User: The target is FMN-dependent NADH:quinone oxidoreductase 3 from Pseudomonas fluorescens: MTRLLHIQCSPRLRRSASLEIAHSFIQSYRQQRPDTEVTTLDLWSLDLPELDQTAMDAKYAQLAGQPLGNAEQRAWARLQALAEPLHQADLLVLSIPLWNFSIPYKLKHFIDLVSHQGILFSFDPENSLQGLLRNKTAVAAYARGLDFSSRSSTPAPAFDFQKPYIEAWLNFIGIANQHSLIVEKTILGPDIDQASRQAAAEQAQALAQQLAARQY

The starting nanobody is: QVQLQESGGGLVQAGGSLRLSCTTSGFTSNSGYGSWFRQAPGEEREFVGAIRLNDGATDYADSVEGRFTISRDNAKNTFYLQMNSLKTEDTAVYYCARATPRYTSIDDPGSYDVWGQGTQVTVSS

Computed backbone of the complex, before any changes:
Amino acid sequence: MTRLLHIQCSPRLRRSASLEIAHSFIQSYRQQRPDTEVTTLDLWSLDLPELDQTAMDAKYAQLAGQPLGNAEQRAWARLQALAEPLHQADLLVLSIPLWNFSIPYKLKHFIDLVSHQGILFSFDPENSLQGLLRNKTAVAAYARGLDFSSRSSTPAPAFDFQKPYIEAWLNFIGIANQHSLIVEKTILGPDIDQASRQAAAEQAQALAQQLAARQY
Amino acid sequence: QVQLQESGGGLVQAGGSLRLSCTTSGFTSNSGYGSWFRQAPGEEREFVGAIRLNDGATDYADSVEGRFTISRDNAKNTFYLQMNSLKTEDTAVYYCARATPRYTSIDDPGSYDVWGQGTQVTVSS
């Protein structure tokens, strides 16, 4: 049984391009593997805690091997609980709109809350830095309003810090088997938007069939 | 103890309006989703719509979009279904449901932990 975690990063619901593409992937994957258990984590439906002084003190005490006070223990336990779905999943699907060159602040907030020593990565002198989420697959559905092709006025090397950031983070936490789905030009008019979504949905369906044929 | 209670059901003529309320108690936060489902005799429960309690974002089934509106009042622990331009096909028992942030899908009854008892809505021709 595949455990699929979908992290929903857009505050928009049915009109979100990234969500539509992720749903096309998930639906096609489940058709091939009907026993797939899907859990959706809507970042906008969470009460994400502040990464405040108490949480940071807990982080540094953990790095130093020092005991935690009661408030620090509660803060740390909350961070561990937020990360637990990532540990339990076999397949991670992210649906991510591009906001101001990068990722939405809710996703950055989540990443900062869960990306700690002993939660998503470990360090020791012999093995250096190692991500803890090994043997997992990730599919990231990226949506952007503009045309990021190399011949456009908004080419990806100058404007896309979303995809490189997420790829780096996934590698950092140990997920090397990564796949990208991209939908662009969503603000260039309704006909262009719909055509771009349709093409990306077809790519999502094909990727899902390819990945569903693999053994987990 | 966590509970949901629907109110506001009844008999209404086609083209009319009705407002349902779902009052919640025993929840520790106003996060997650509040949703409405309906069930006609001999049918499975059908998704009507949902509201994300954090920010009020809504989503609706195609069959009711443009006619039904979901709103919330977090201070009263209540969310509502305003039903306009009612059709005889809208006749059903209406249920409210609440999901925590972790769910499979907002339109899947299996995603919801807590359900109300149901309230009958009958639309006469």
């Amino acid at each position: 049984m595949t455990r699929l975690l979908h992290i929903q990063c857009s505050p928009r619901l049915r009109r979100s391009a990234s969500l539509e593409i992720a749903h096309s992937f998930i639906q096609s994957y489940r058709q091939q593997r009907p026993d797939t258990e899907v859990t959706t984590l809507d970042l906008w439906s969470l009460d994400l805690p502040e990464l405040d002084q108490t949480a940071m003190d807990a982080k540094y005490a953990q790095l130093a091997g020092q005991p935690l006070g009661n408030a620090e223990q509660r803060a740390w336990a909350r961070l561990q609980a937020l990360a637990e779905p990532l540990h339990q999943a076999d397949l991670l699907v992210l649906s991510i709109p591009l906001w101001n060159f990068s990722i939405p602040y809710k996703l950055k907030h989540f990443i900062d809350l869960v990306s700690h020593q002993g939660i998503l990565f470990s360090f020791d002198p012999e093995n250096s830095l190692q991500g803890l989420l090994r043997n997992k697959t990730a599919v990231a559905a990226y949506a952007r309003g503009l045309d990021f092709s190399s011949r456009s006025s908004t080419p990806a090397p100058a404007f896309d810090f979303q995809k490189p950031y997420i790829e780096a983070w996934l590698n950092f936490i140990g997920i090397a088997n990564q796949h990208s789905l991209i939908v662009e030009k969503t603000i260039l008019g309704p006909d262009i938007d719909q055509a771009s979504r349709q093409a990306a949905a077809e790519q999502a369906q094909a990727l899902a069939q390819q990945l569903a044929a693999r053994q987990y | 103890q966590v509970q949901l209670q629907e109110s506001g059901g009844g008999l209404v003529q086609a083209g009319g309006s009705l407002r349902l309320s779902c009052t919640t108690s025993g929840f520790t936060s106003n996060s997650g989703y509040g949703s409405w489902f309906r069930q006609a005799p001999g049918e499975e429960r059908e998704f009507v719509g949902a509201i994300r309690l954090n920010d009020g974002a809504t989503d609706y089934a195609d069959s009711v979009e443009g006619r039904f509106t979901i709103s919330r009042d977090n201070a009263k622990n209540t969310f509502y279904l305003q039903m306009n331009s009612l059709k005889t096909e809208d006749t059903a028992v209406y249920y409210c449901a609440r999901a925590t942030p972790r769910y499979t899908s907002i339109d899947d009854p299996g995603s919801y932990d807590v359900w109300g008892q149901g309230t009958q809505v009958t639309v006469s021709s």

How does it sit on the target?

Expert: All structures and binding effects here come from computer models, not measurements. Numbering runs sequentially along each chain, without an antibody scheme.

The nanobody's CDR3 lies along a target strand, pairing the backbone of Y103 with target T40. In CDR1, G32 and Y33 hydrogen-bond to target S45 and D42, respectively. From CDR2, R52 forms a salt bridge with target D42, and D59 forms another with target R14.

User: What does R102D+Y103L do in CDR3?

Expert: Predicted binding is weaker. Binder R102 rests against target T39 and Y103 against T40, whereas their replacements only graze the strand, and the backbone pairing disappears. Either substitution could be responsible.

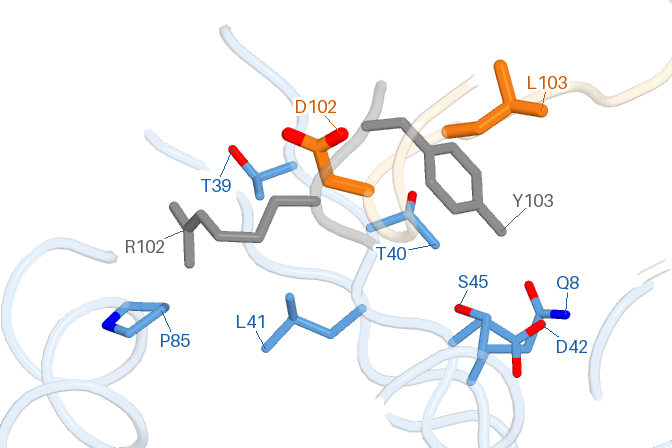
R102D+Y103L near target T39 and T40, with old side chains gray, new ones orange and target residues blue. In every panel, a dashed line is a polar contact in that particular model; the text counts only contacts that most of the models share.

User: And T104L, next door?

Expert: This also weakens predicted binding. Leucine keeps contact with target V38 and reaches R30, but its backbone bond moves from target T40 to H23. Binder Y103 loses its strand pairing and R52 its salt bridge, suggesting a costly shift in pose.

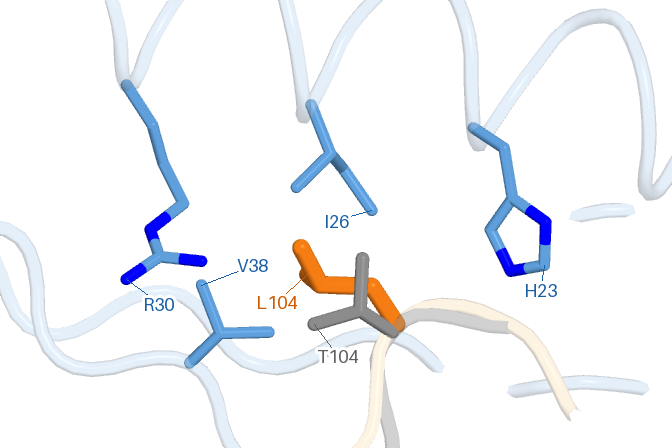
T104L near target H23, R30 and V38, with the old binder laid onto the new pose.

User: What about T100S+T104L?

Expert: Predicted binding is about level with the start, which remains the incumbent. Binder position 100 makes no lasting contact either way, and L104 now keeps threonine's contacts with target V38 and T40. Serine may help the loop accommodate leucine.

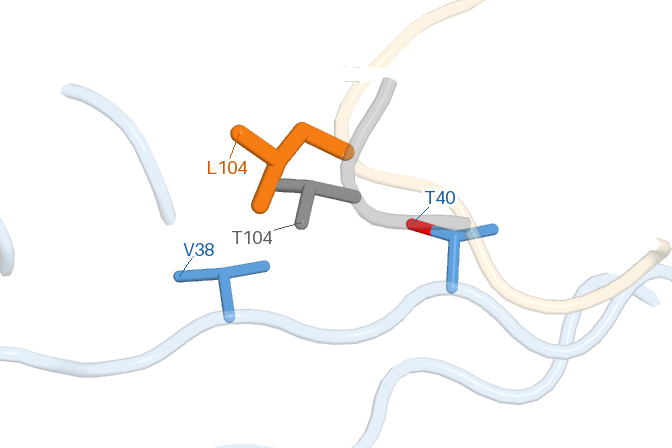
T104L beside target V38 and T40.

User: How does N54S fare in CDR2?

Expert: It leaves predicted binding essentially unchanged. Asparagine touches target S45 and bonds to its backbone, while serine bonds to the backbone of target W44, perhaps a comparable exchange. It is not kept.

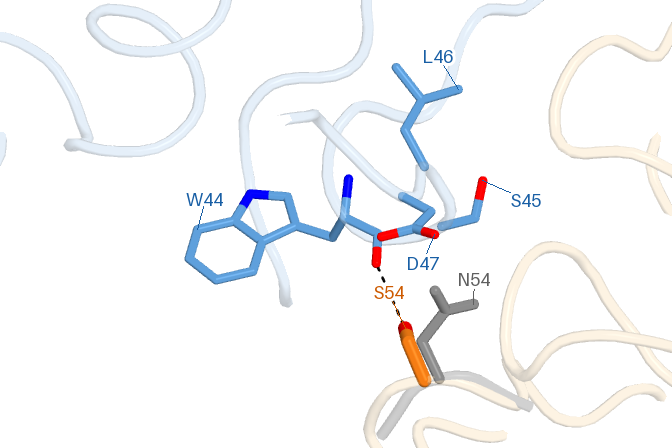
N54S beside target W44, S45 and L46.

User: What happens with S31T+R102I?

Expert: Predicted binding is stronger, and this design becomes the incumbent. In CDR1, S31 only brushes target S45 and D47, while threonine, with its extra methyl, settles against D47. In CDR3, isoleucine trades arginine's contact with target T39 for hydrophobic L41. Binder N54 also gains bonds to the backbones of target W44 and L46. Neither substitution can be credited alone.

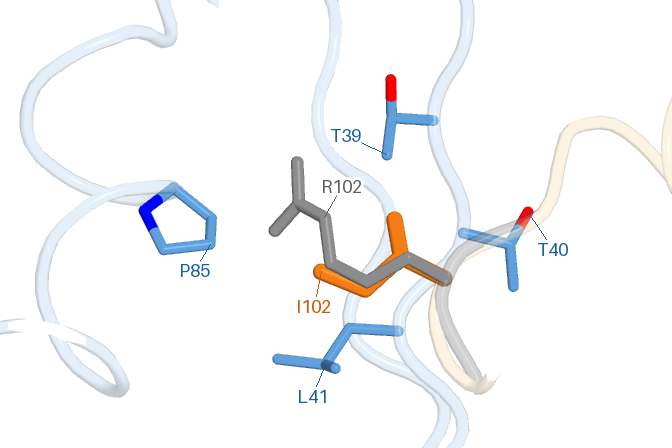
R102I near target T39 and L41.

User: Does G110K in CDR3 change anything?

Expert: Predicted binding stays about the same. Neither residue holds a target contact, and although binder I102 loses touch with target L41, there is no evident cost. The incumbent stands.

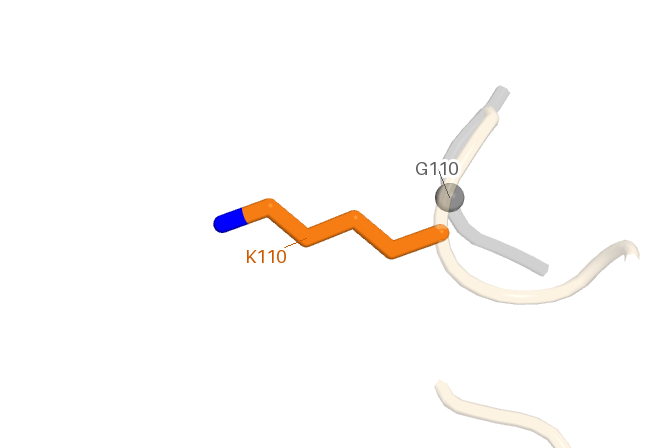
G110K, with no target residue close enough to draw.

User: And its neighbor, P109S?

Expert: Again the prediction is similar, so proline stays. Neither residue engages the target steadily, though binder D59 stops nestling against target R14.

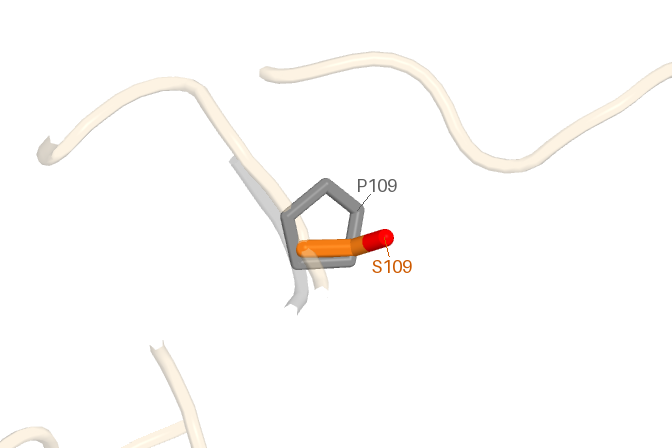
P109S, with no target residue within drawing range.

User: What does T31H+G32Y do in CDR1?

Expert: Predicted binding is much weaker. Histidine gives up threonine's contact with target D47, and tyrosine leans on target S45 without glycine's backbone bond. Binder R52 and N54 also lose packing against S45. The larger side chains plausibly hinder a close approach.

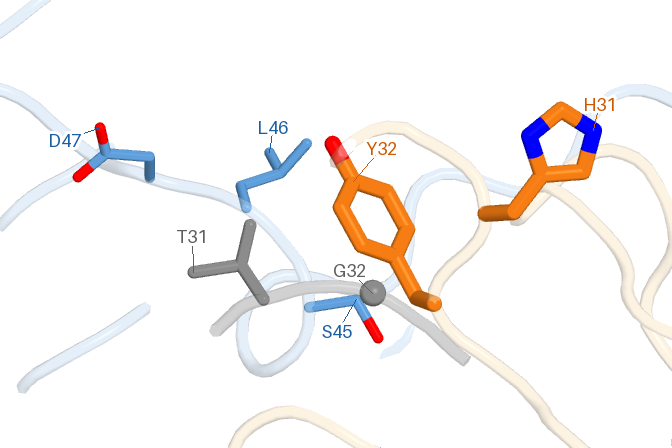
T31H+G32Y near target S45, L46 and D47.

User: How about Y33L+Y103N?

Expert: This design is predicted to bind far more weakly. In the incumbent, both tyrosines contact target D42, with Y33 also against target S45 and Y103 paired with T40. The new design cannot be placed reliably, so its contacts offer no explanation.

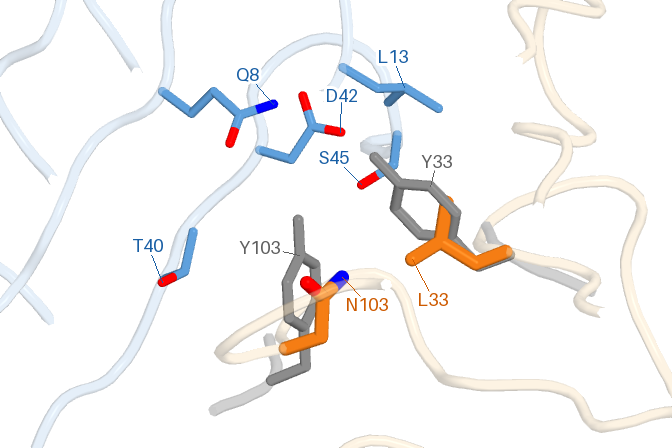
Y33L+Y103N with target T40, D42 and S45.

User: What about S105G in CDR3?

Expert: There is little change in predicted binding, consistent with neither residue making a persistent target contact. Serine stays.

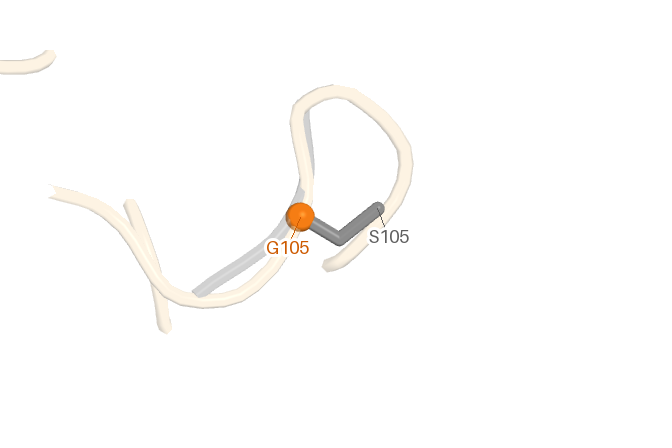
S105G, with no target residue near enough to show.

User: And N54H?

Expert: Binding is predicted to be weaker. Histidine lies against target D47 but gives up asparagine's bonds to the backbones of target W44 and L46. Since serine keeps a bond and is tolerated, this site seems to suit a small polar group that reaches the target backbone.

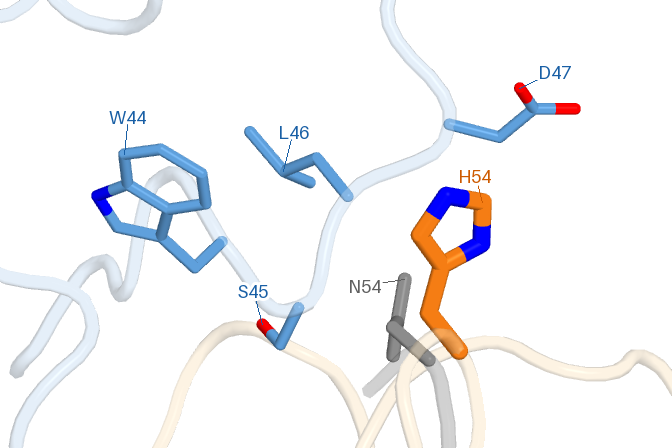
N54H beside target W44, L46 and D47.

User: What does D107V do in CDR3?

Expert: It strengthens predicted binding and joins S31T+R102I in the incumbent. Neither aspartate nor valine touches the target consistently, although binder T31 gains contact with target L46. Removing the charge may affect the loop indirectly, but the contacts do not establish a cause.

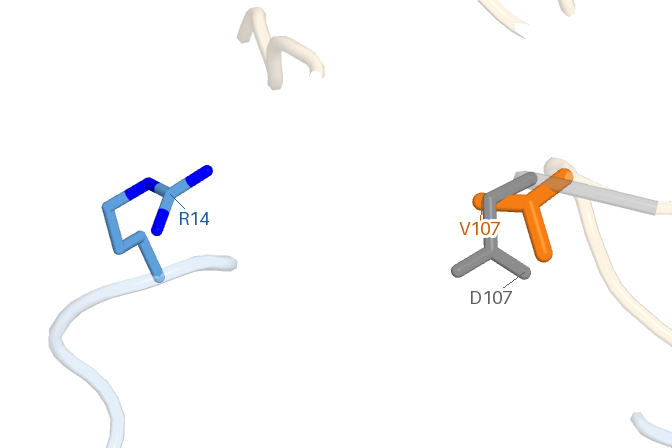
D107V with target R14.

User: What about Y103L by itself?

Expert: Predicted binding is weaker than the incumbent's. Leucine retains the backbone pairing with target T40 but lacks tyrosine's packing against T40 and D42. Binder T31 and G32 lose contacts too, so the tyrosine may help seat more than its own loop.

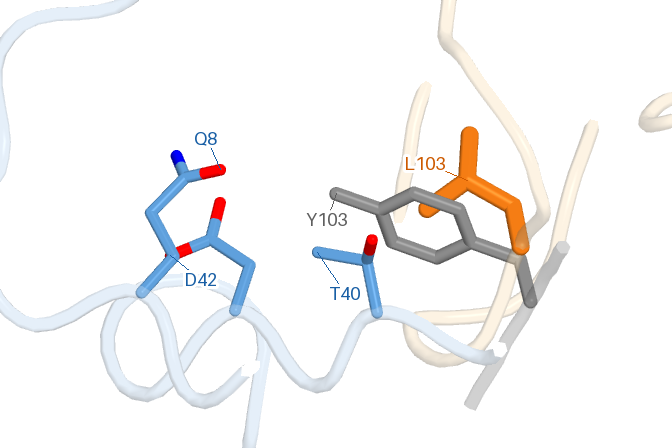
Y103L near target Q8, T40 and D42.

User: And T31H alone?

Expert: The prediction is much weaker binding. Histidine touches target L46 and D47, as threonine does, and adds S45. However, binder Y33 loses contact with target S45, N54 its bond to L46, and framework Y60 its bond to R14. The ring apparently fits at the expense of contacts elsewhere.

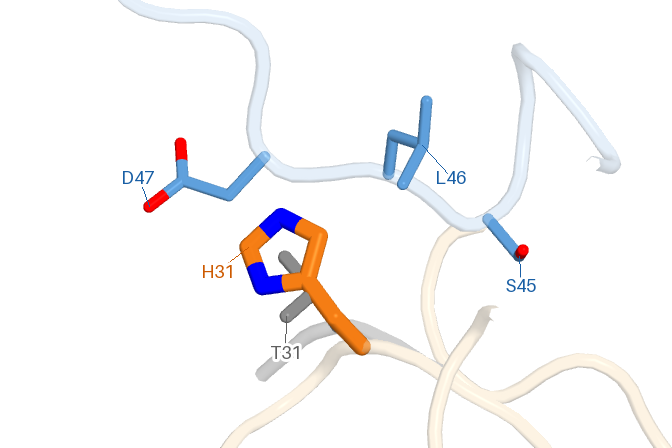
T31H beside target S45, L46 and D47.

User: How does G32H fare?

Expert: Predicted binding is far weaker, and no dependable pose emerges. Glycine bonds backbone to backbone with target S45. Together with the earlier tyrosine design, this suggests little room for a bulky side chain.

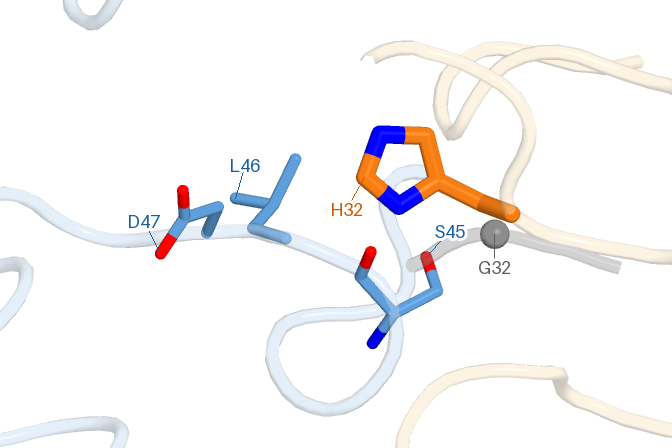
G32H with target S45, L46 and D47.

User: What happens with I102G?

Expert: Predicted binding becomes stronger, making this the incumbent. Isoleucine rests on target T39 and L41, which glycine merely skims, but binder T104 gains hydrogen bonds with target V38 and T40. Glycine's flexibility may let CDR3 align better with the strand, outweighing the lost packing.

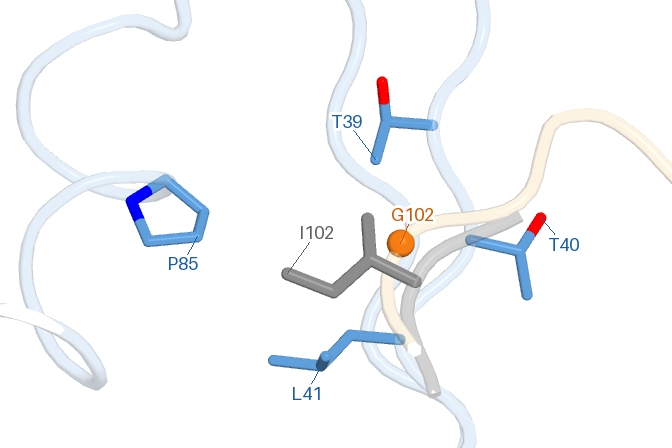
I102G near target T39, T40 and L41.

User: And Y103F?

Expert: It gives weaker predicted binding, so tyrosine stays. Phenylalanine preserves the backbone pairing with target T40 but not the packing. Binder T104 also loses its bond to T40, and framework D62 its salt bridge with target R14. Tyrosine's hydroxyl may help position the ring, though it shows no hydrogen bond to the target in the incumbent.

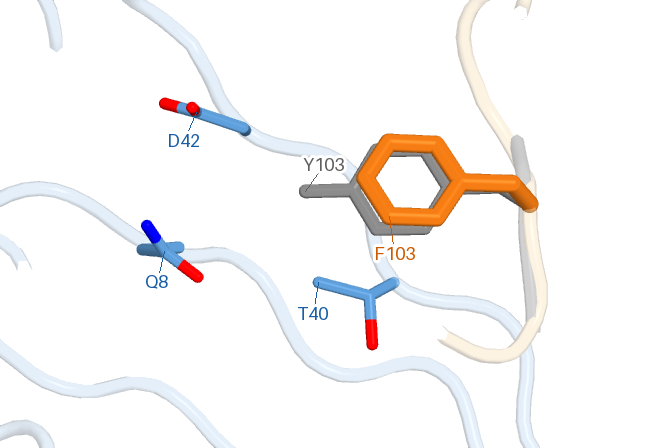
Y103F near target Q8, T40 and D42.

User: Which design is best overall?

Expert: Relative to the start, it is S31T+R102G+D107V, with much stronger predicted binding and a moderately confident interface: QVQLQESGGGLVQAGGSLRLSCTTSGFTSNTGYGSWFRQAPGEEREFVGAIRLNDGATDYADSVEGRFTISRDNAKNTFYLQMNSLKTEDTAVYYCARATPGYTSIVDPGSYDVWGQGTQVTVSS

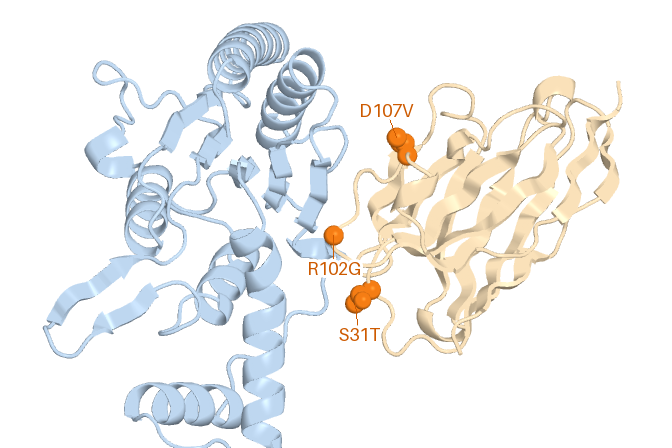
The final complex, with the target pale blue, the binder pale orange and side chains that differ from the start as orange spheres.

User: What does this target want from a binder?

Expert: The predictions favor close hydrogen bonding along the target's V38–D42 strand and the W44–D47 stretch beyond it. At the strand, they favor binder Y103 and T104, preceded by a flexible glycine at 102. At the following stretch, they favor compact threonine at binder position 31, glycine at 32 and a small hydrogen-bonding residue, asparagine or serine, at 54. Valine is preferred to aspartate at 107, for unclear reasons.

In the model, binder Y33 and R52 hold target D42, while acidic D59, D62 and E65 pair with target R14, although none of these is varied alone. The predictions argue against bulky rings at binder positions 31, 32 and 54, leucine at 104 on its own, and replacing Y103, even with phenylalanine.